Q: The target is an ASCH domain-containing protein, or one domain of it, and the binder is a nanobody.

Target sequence: MKYKVGDVVLVETFAGPKVHVRLKKRILKPKNGWGADGWDAQLIYKKEVDTLRKNGVPYKKDTKPVVFVFDWHIIKRKR

Starting design: QVQLVESGGGLVQPGRSLRLSCAASGYILSNSETAWYRQAPGKQRELVASIGVSGRTHYADSVKGRFTISRDNGKNTVYLQMNSLKPEDTAVYYCNVPGSDYWGQGTQVTVSS

Predicted structure:
């Protein structure tokens, strides 16, 4: 399935909780970091942001942070 | 203070196996995705395998079918079983918690006839 910028998708996060993000930027063959293709994506729902902070992979404090997701973390497009 | 320590590297002949370990202190590896990366001289670091909180795994195409990532939560350790090693697998192997600055020092794997 092909995704595009602006799609809202359900993803499994590095910390485990599944959250909704809006895809912001396609990242192919990233240098100095991720080591695989993915997306910069923005968290949408404050409750999910709050859940991620409680579950502990350190995100910078932000109401709607941009996070990286690997391609294989995307579960499905939100209808 | 988070530390990741890789071990298990070495010099082996093609076709042989090695098992790498990534032991963590100051962090519980089952709370996040853990990944193995490798970097050969003159090349970019590439993701080799990852294991998620749920236990879901992912592998680079170049190692699929030959390498297996696993986690022992009781030992706070992630493993990379590397079978059917090829000279192209020669690299320093690192474990990392993706999205963090938590990197180990690496362990050298050399596959040479």
């Amino acid at each position: 399935m092909k995704y595009k910028v602006g799609d809202v998708v359900l993803v499994e996060t590095f910390a485990g909780p599944k959250v909704h993000v809006r895809l912001k930027k396609r990242i192919l063959k990233p240098k100095n970091g991720w080591g695989a293709d993915g997306w910069d994506a923005q968290l949408i729902y404050k409750k999910e942001v709050d859940t991620l902070r409680k579950n502990g992979v350190p995100y910078k404090k932000d109401t709607k942070p941009v996070v990286f997701v690997f391609d294989w973390h995307i579960i499905k497009r939100k209808r | 203070q988070v530390q990741l320590v890789e071990s298990g590297g070495g010099l082996v002949q093609p076709g042989r196996s090695l098992r790498l370990s990534c032991a963590a202190s100051g962090y519980i590896l089952s709370n996040s995705e853990t990944a193995w990366y490798r970097q050969a001289p003159g090349k970019q670091r590439e993701l080799v395998a990852s294991i998620g909180v749920s236990g879901r795994t992912h592998y680079a195409d170049s190692v699929k079918g030959r390498f297996t990532i696993s986690r022992d939560n009781g030992k706070n350790t992630v493993y990379l079983q590397m079978n059917s090693l090829k000279p192209e697998d020669t690299a320093v192997y690192y474990c990392n918690v993706p999205g963090s600055d938590y990197w180990g020092q690496g362990t050298q794997v050399t596959v040479s006839s």

How does the starting design sit?

A: These structures and outcomes are computed predictions, and real binding may differ. Numbering is sequential along each chain, not an antibody scheme.

In the binder's CDR1, Ser32 and Glu33 hydrogen-bond to the backbone of target Phe14, and Glu33 also bonds to target His73. CDR2 lies against target Ala15, Gly16 and Trp72, with its Arg56 forming a salt bridge to target Glu12. CDR3's Pro98 rests on target Phe14. In the framework, Tyr37 bonds to the backbone of target Trp34, while Leu47 bonds backbone to backbone with target Gly35 and contacts target Phe70 and Trp72.

Q: What does the mutation N31F do?

A: It is predicted to weaken binding. Binder Asn31 only grazes target Phe14 and Ala15, and the variant cannot be placed reliably, perhaps because the ring lacks room.

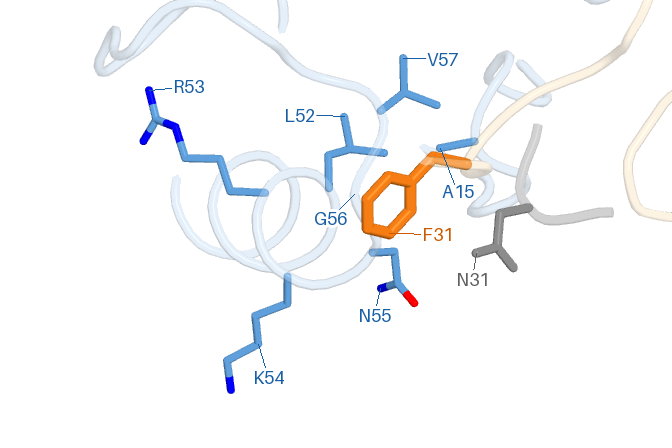
N31F overlaid on the earlier pose near target Ala15 and Asn55, with the old side chain gray, the new orange and target residues blue. Only one of the repeated predictions is pictured each time, with dashes for its possible hydrogen bonds; the text follows the consensus of the predictions, so the two can differ.

Q: And E33D/G99S?

A: Computed binding goes down, and the pose becomes uncertain. Aspartate keeps binder Glu33's charge but may be too short to reach target His73. Binder Gly99, which skims target Phe14 and Trp34, changes too, so either mutation could be responsible.

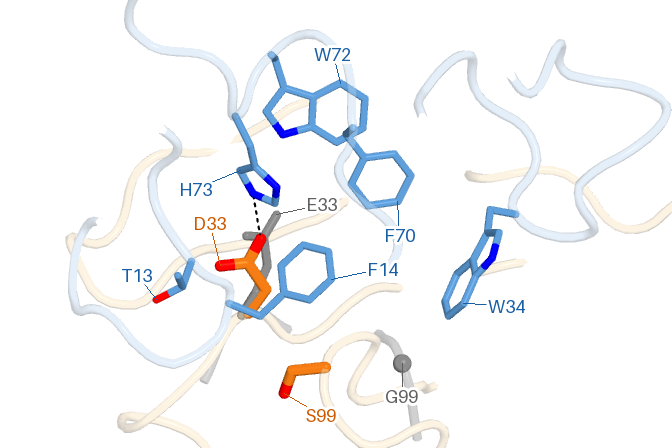
E33D/G99S with target Phe14, Trp34 and His73.

Q: What about P98W?

A: That is a predicted loss, with no dependable pose. Binder Pro98 sits against target Phe14, and tryptophan may crowd that spot or remove the restraint proline places on CDR3.

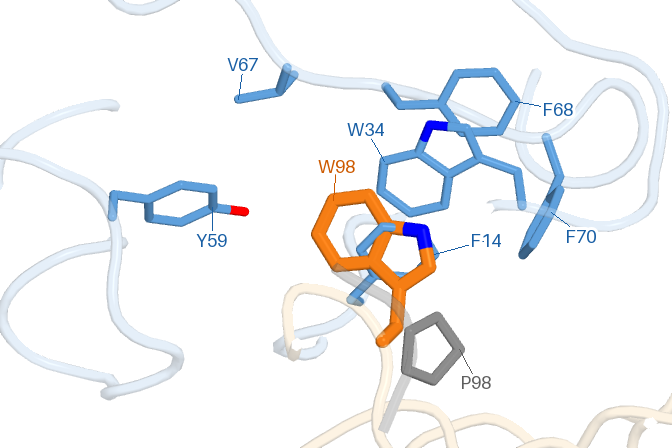
P98W overlaid on the earlier pose beside target Phe14, Trp34 and Phe68.

Q: How does N31S/G52L fare?

A: It is predicted to boost binding greatly and becomes the working design. Binder Ser31 stays peripheral, while Leu52 lies against target Glu12, where glycine made no lasting contact. Binder Glu33 and Ser50 gain contacts with target Trp72. Leucine plausibly fills a gap, though this variant cannot separate the mutations.

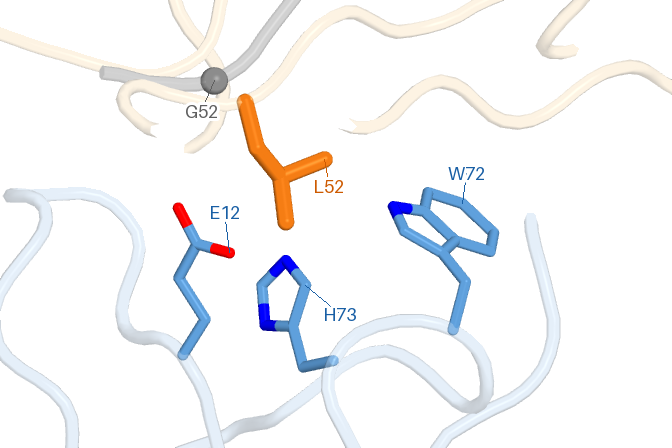
G52L with target Glu12, Trp72 and His73.

Q: What happens with R56N/G99F?

A: Computed binding goes up, and both mutations are carried forward. Binder Asn56 gives up arginine's salt bridge to target Glu12 and its bond to the backbone of target Trp72. But binder Phe99 nestles among target Phe14, Trp34, Phe68, Phe70 and His73, a cluster glycine hardly reached. Burying a ring among rings may outweigh the lost polar contacts.

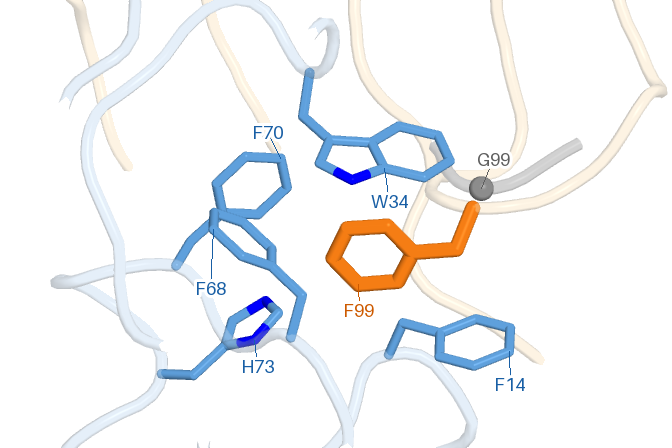
G99F with target Phe14, Trp34, Phe68, Phe70 and His73.

Q: And S32T/V53S?

A: The model finds this much less likely to bind and settles on no pose. Binder Ser32 lies against target Phe14, and binder Val53 against target Gly16. Threonine's branch might crowd the former contact, or serine might weaken the latter.

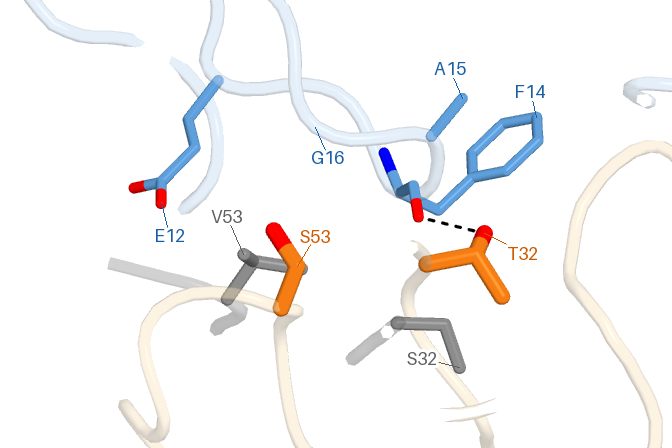
S32T/V53S near target Phe14, Ala15 and Gly16.

Q: What does S31N/F99G do?

A: It is predicted to diminish binding. Either residue at binder position 31 just brushes target Ala15, whereas Gly99 vacates the aromatic cluster. Binder Pro98 picks up target Phe14 and Phe70, apparently too little to replace the ring.

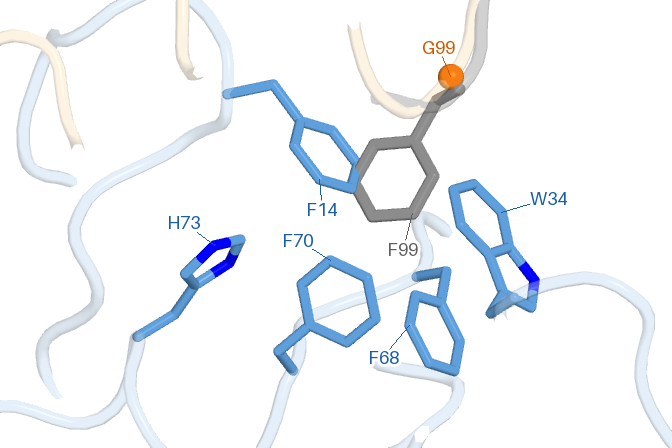
F99G with target Phe14, Trp34, Phe68, Phe70 and His73.

Q: How about E33L?

A: It brings a large predicted loss, and no pose is trustworthy. In the working design, binder Glu33 contacts target Phe14 and hydrogen-bonds to target Trp72 and His73. Leucine's side chain cannot accept hydrogen bonds, which probably explains the result.

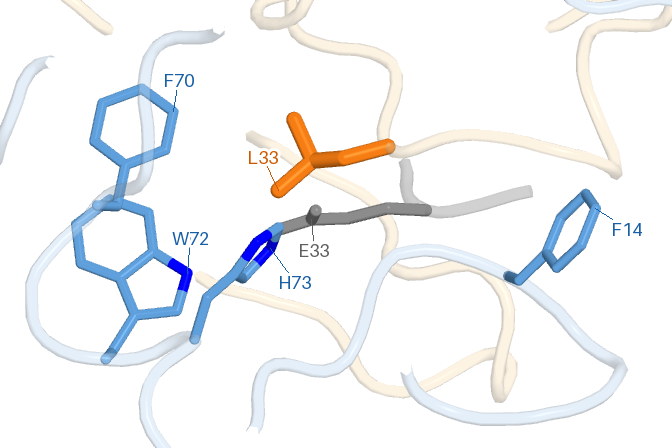
E33L with target Phe14, Trp72 and His73.

Q: And S32Y?

A: Predicted binding is essentially unchanged, so the working design keeps serine. Binder Tyr32 extends the contact from target Phe14 to Ala15, and other packing appears, but binder Tyr37 loses its bond to the backbone of target Trp34. These changes may cancel.

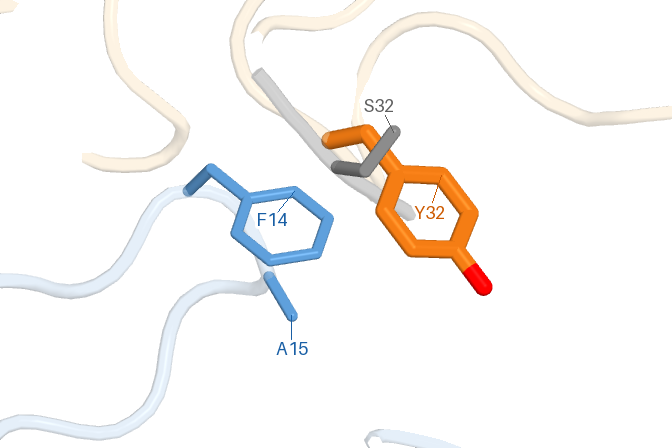
S32Y beside target Phe14 and Ala15.

Q: What comes of P98Y?

A: Computed binding falls sharply. Binder Tyr98 presses on target Phe14, which proline now only grazes. However, binder Leu47 loses its bond to target Gly35 and its contact with target Phe70, and binder Phe99 leaves target Phe68. The added bulk seems to shift the wider interface.

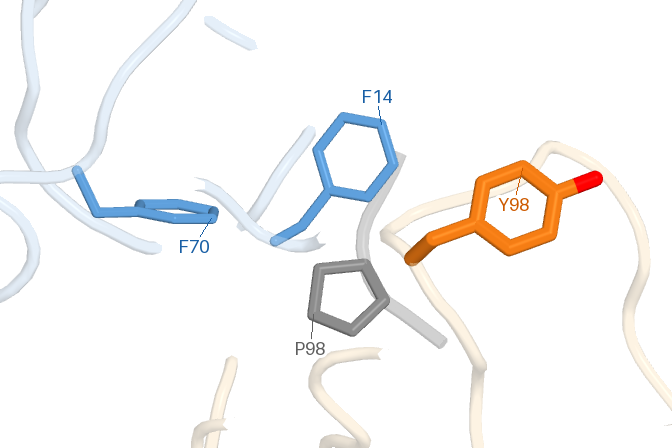
P98Y with target Phe14 and Phe70.

Q: And V53S/P98W?

A: This is predicted to weaken binding severely, leaving the pose unresolved. It replaces binder Val53, which rests on target Gly16, and Pro98, beside target Phe14. P98W alone was unfavorable in the starting design, so serine's share is unclear.

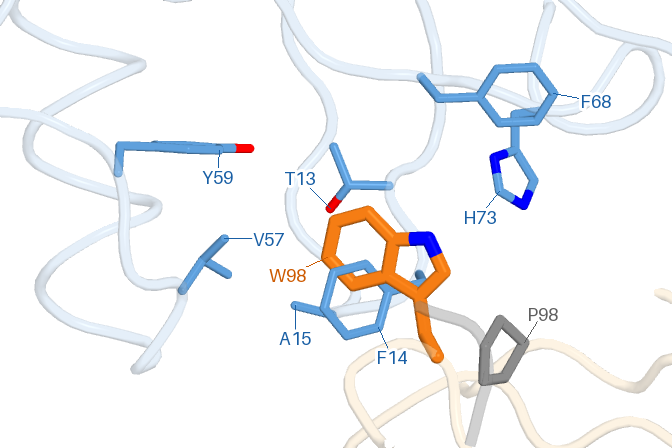
P98W overlaid on the earlier pose near target Phe14, Tyr59 and Phe68.

Q: What about L52F/V53L?

A: The predicted loss is large, with no reliable placement. Binder Leu52 fits against target Glu12 and Trp72, and its neighbor Val53 against target Gly16. Enlarging both may overfill the space.

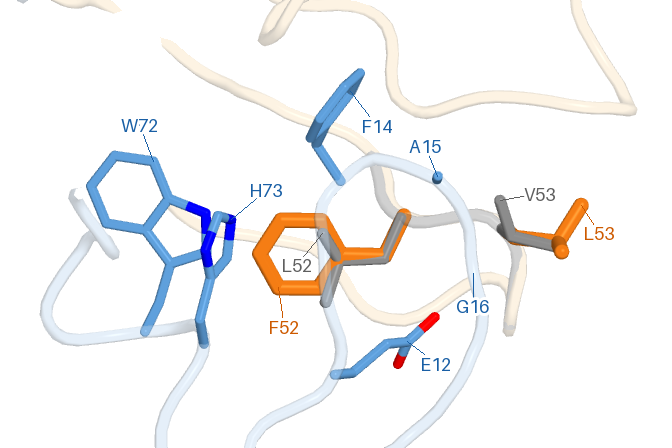
L52F/V53L overlaid on the earlier pose beside target Glu12, Gly16 and Trp72.

Q: How does S32R fare?

A: It is predicted to strengthen binding and joins the working design. Like tyrosine, binder Arg32 spans target Phe14 and Ala15, but it also hydrogen-bonds to the backbone of target Asn55, which may make the difference. In the framework, Gln44 gains a bond to the backbone of target Pro30, while Tyr37 loses its bond to target Trp34.

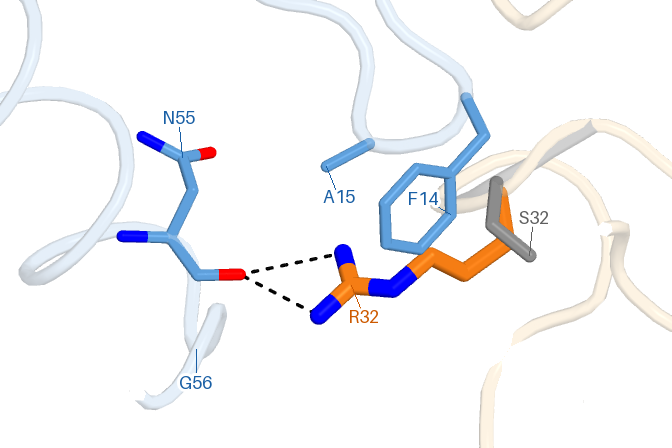
S32R with target Phe14, Ala15 and Asn55.

Q: And S31F/F99L?

A: By the model, this is far less likely to bind. Binder Phe31 makes only glancing contact. Binder Leu99 keeps target Phe14 and Phe68 but misses Trp34, Phe70 and His73, and framework bonds to target Pro30 and Gly35 disappear. Leucine may underfill the cluster, though phenylalanine at 31 was already unfavorable alone.

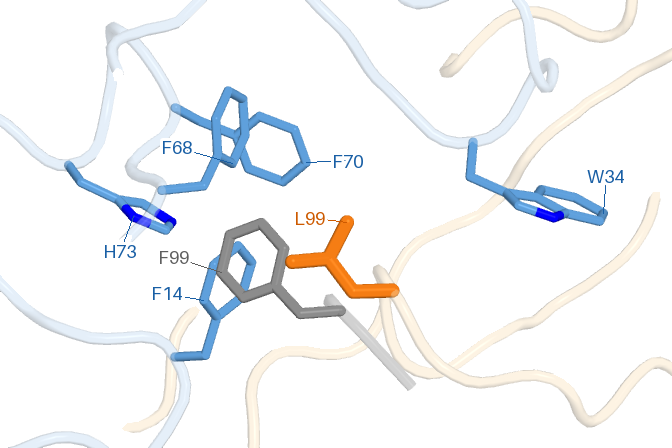
F99L with target Phe14, Trp34, Phe68, Phe70 and His73.

Q: What does R32S/P98F do?

A: Computed binding drops steeply. Binder Ser32 loses arginine's bond to target Asn55, while binder Phe98 contacts target Phe14 and Ala15 but leaves Phe70. Despite new packing on target Trp34 and Trp72, the framework loses its bonds to target Pro30 and Gly35 and the salt bridge from Glu46 to target Lys29. Both mutations may contribute.

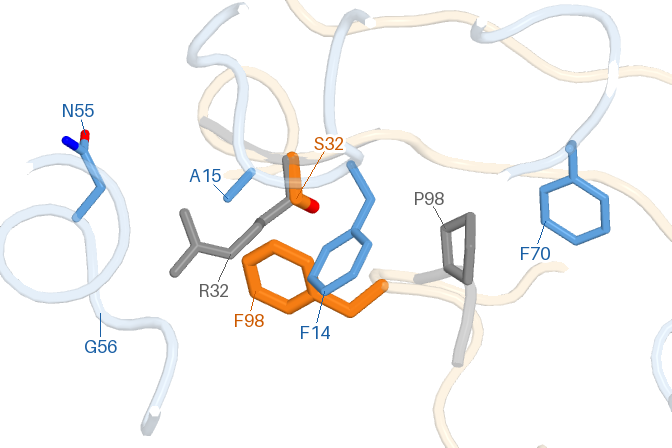
R32S/P98F with target Phe14, Ala15, Asn55 and Phe70.

Q: And S31N?

A: Predicted binding holds about level, and serine stays. Either residue scarcely meets target Ala15. This suggests that G52L drove the predicted gain of N31S/G52L, and F99G the predicted loss of S31N/F99G.

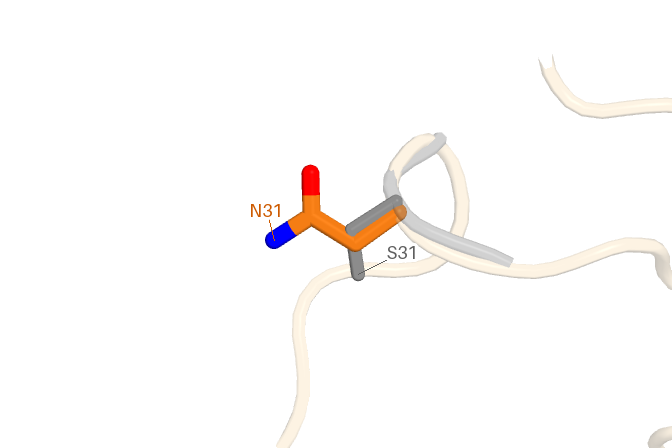
S31N, with no target residue near enough to draw.

Q: What about V53K/F99M?

A: It is predicted to diminish binding greatly. Binder Lys53 retains valine's contact with target Gly16 and its backbone bond to target Glu12. Binder Met99 reaches most of the aromatic cluster but not target His73, and binder Arg32 slips off target Phe14. A flexible chain may fit worse than a flat ring, but these modest changes do not fully explain so large an effect.

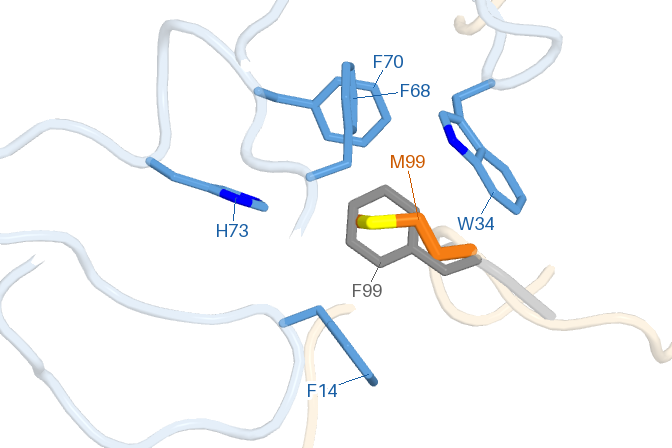
F99M with target Phe14, Trp34, Phe68, Phe70 and His73.

Q: And E33M/S50V?

A: The result is a heavy predicted loss, with the pose in doubt. Methionine removes the carboxylate through which binder Glu33 bonds to target Trp72 and His73, echoing E33L. Valine also adds bulk where binder Ser50 meets target Trp72, and its own effect is unknown.

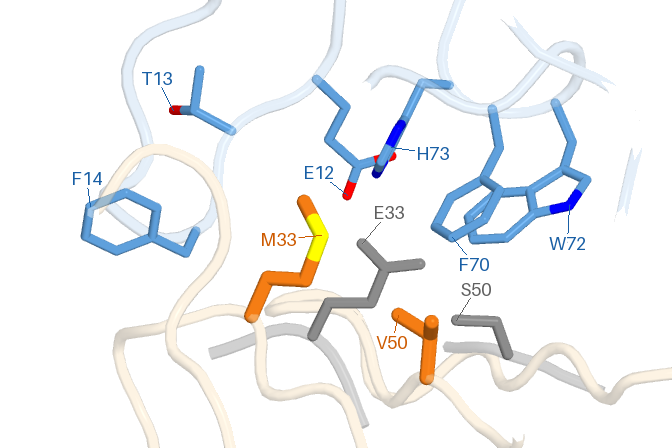
E33M/S50V with target Phe14, Trp72 and His73.

Q: Which design comes out best overall?

A: The one carrying N31S/S32R/G52L/R56N/G99F. It has a confidently modelled interface and a large predicted gain over the start.

Final design: QVQLVESGGGLVQPGRSLRLSCAASGYILSSRETAWYRQAPGKQRELVASILVSGNTHYADSVKGRFTISRDNGKNTVYLQMNSLKPEDTAVYYCNVPFSDYWGQGTQVTVSS

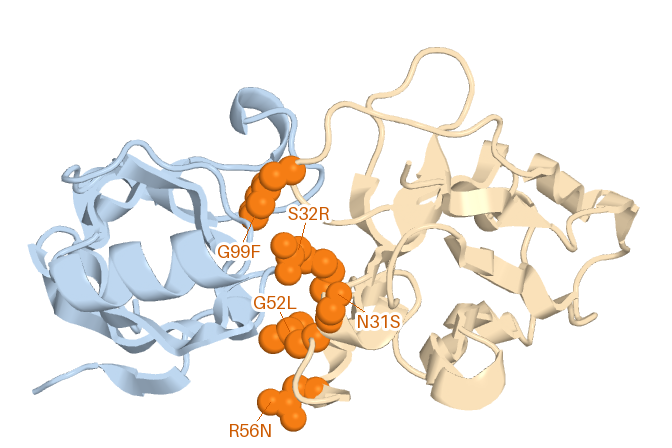
The final complex, with the target pale blue, the binder pale orange and side chains that differ from the start as orange spheres.

Q: What does this target want from a binder?

A: The predictions favor phenylalanine at binder position 99, filling the cluster of target Phe14, Trp34, Phe68, Phe70 and His73, and glutamate at 33, accepting hydrogen bonds from target Trp72 and His73. They favor arginine at 32, long enough to reach the backbone of target Asn55, and medium-sized hydrophobic residues in CDR2: Leu52 against target Glu12 and Val53 against target Gly16. Binder position 31 takes serine or asparagine, and the salt bridge from 56 appears dispensable.

They disfavor aromatic replacements for binder Pro98, phenylalanine at 31 and a nonpolar side chain at 33. Variants that shorten Glu33, replace Phe99 or enlarge 52 and 53 together also fare worse in the model, though each involves paired mutations. Finally, the predictions favor preserving binder Leu47's backbone bond to target Gly35, since new local packing repeatedly fails to help when that bond is lost.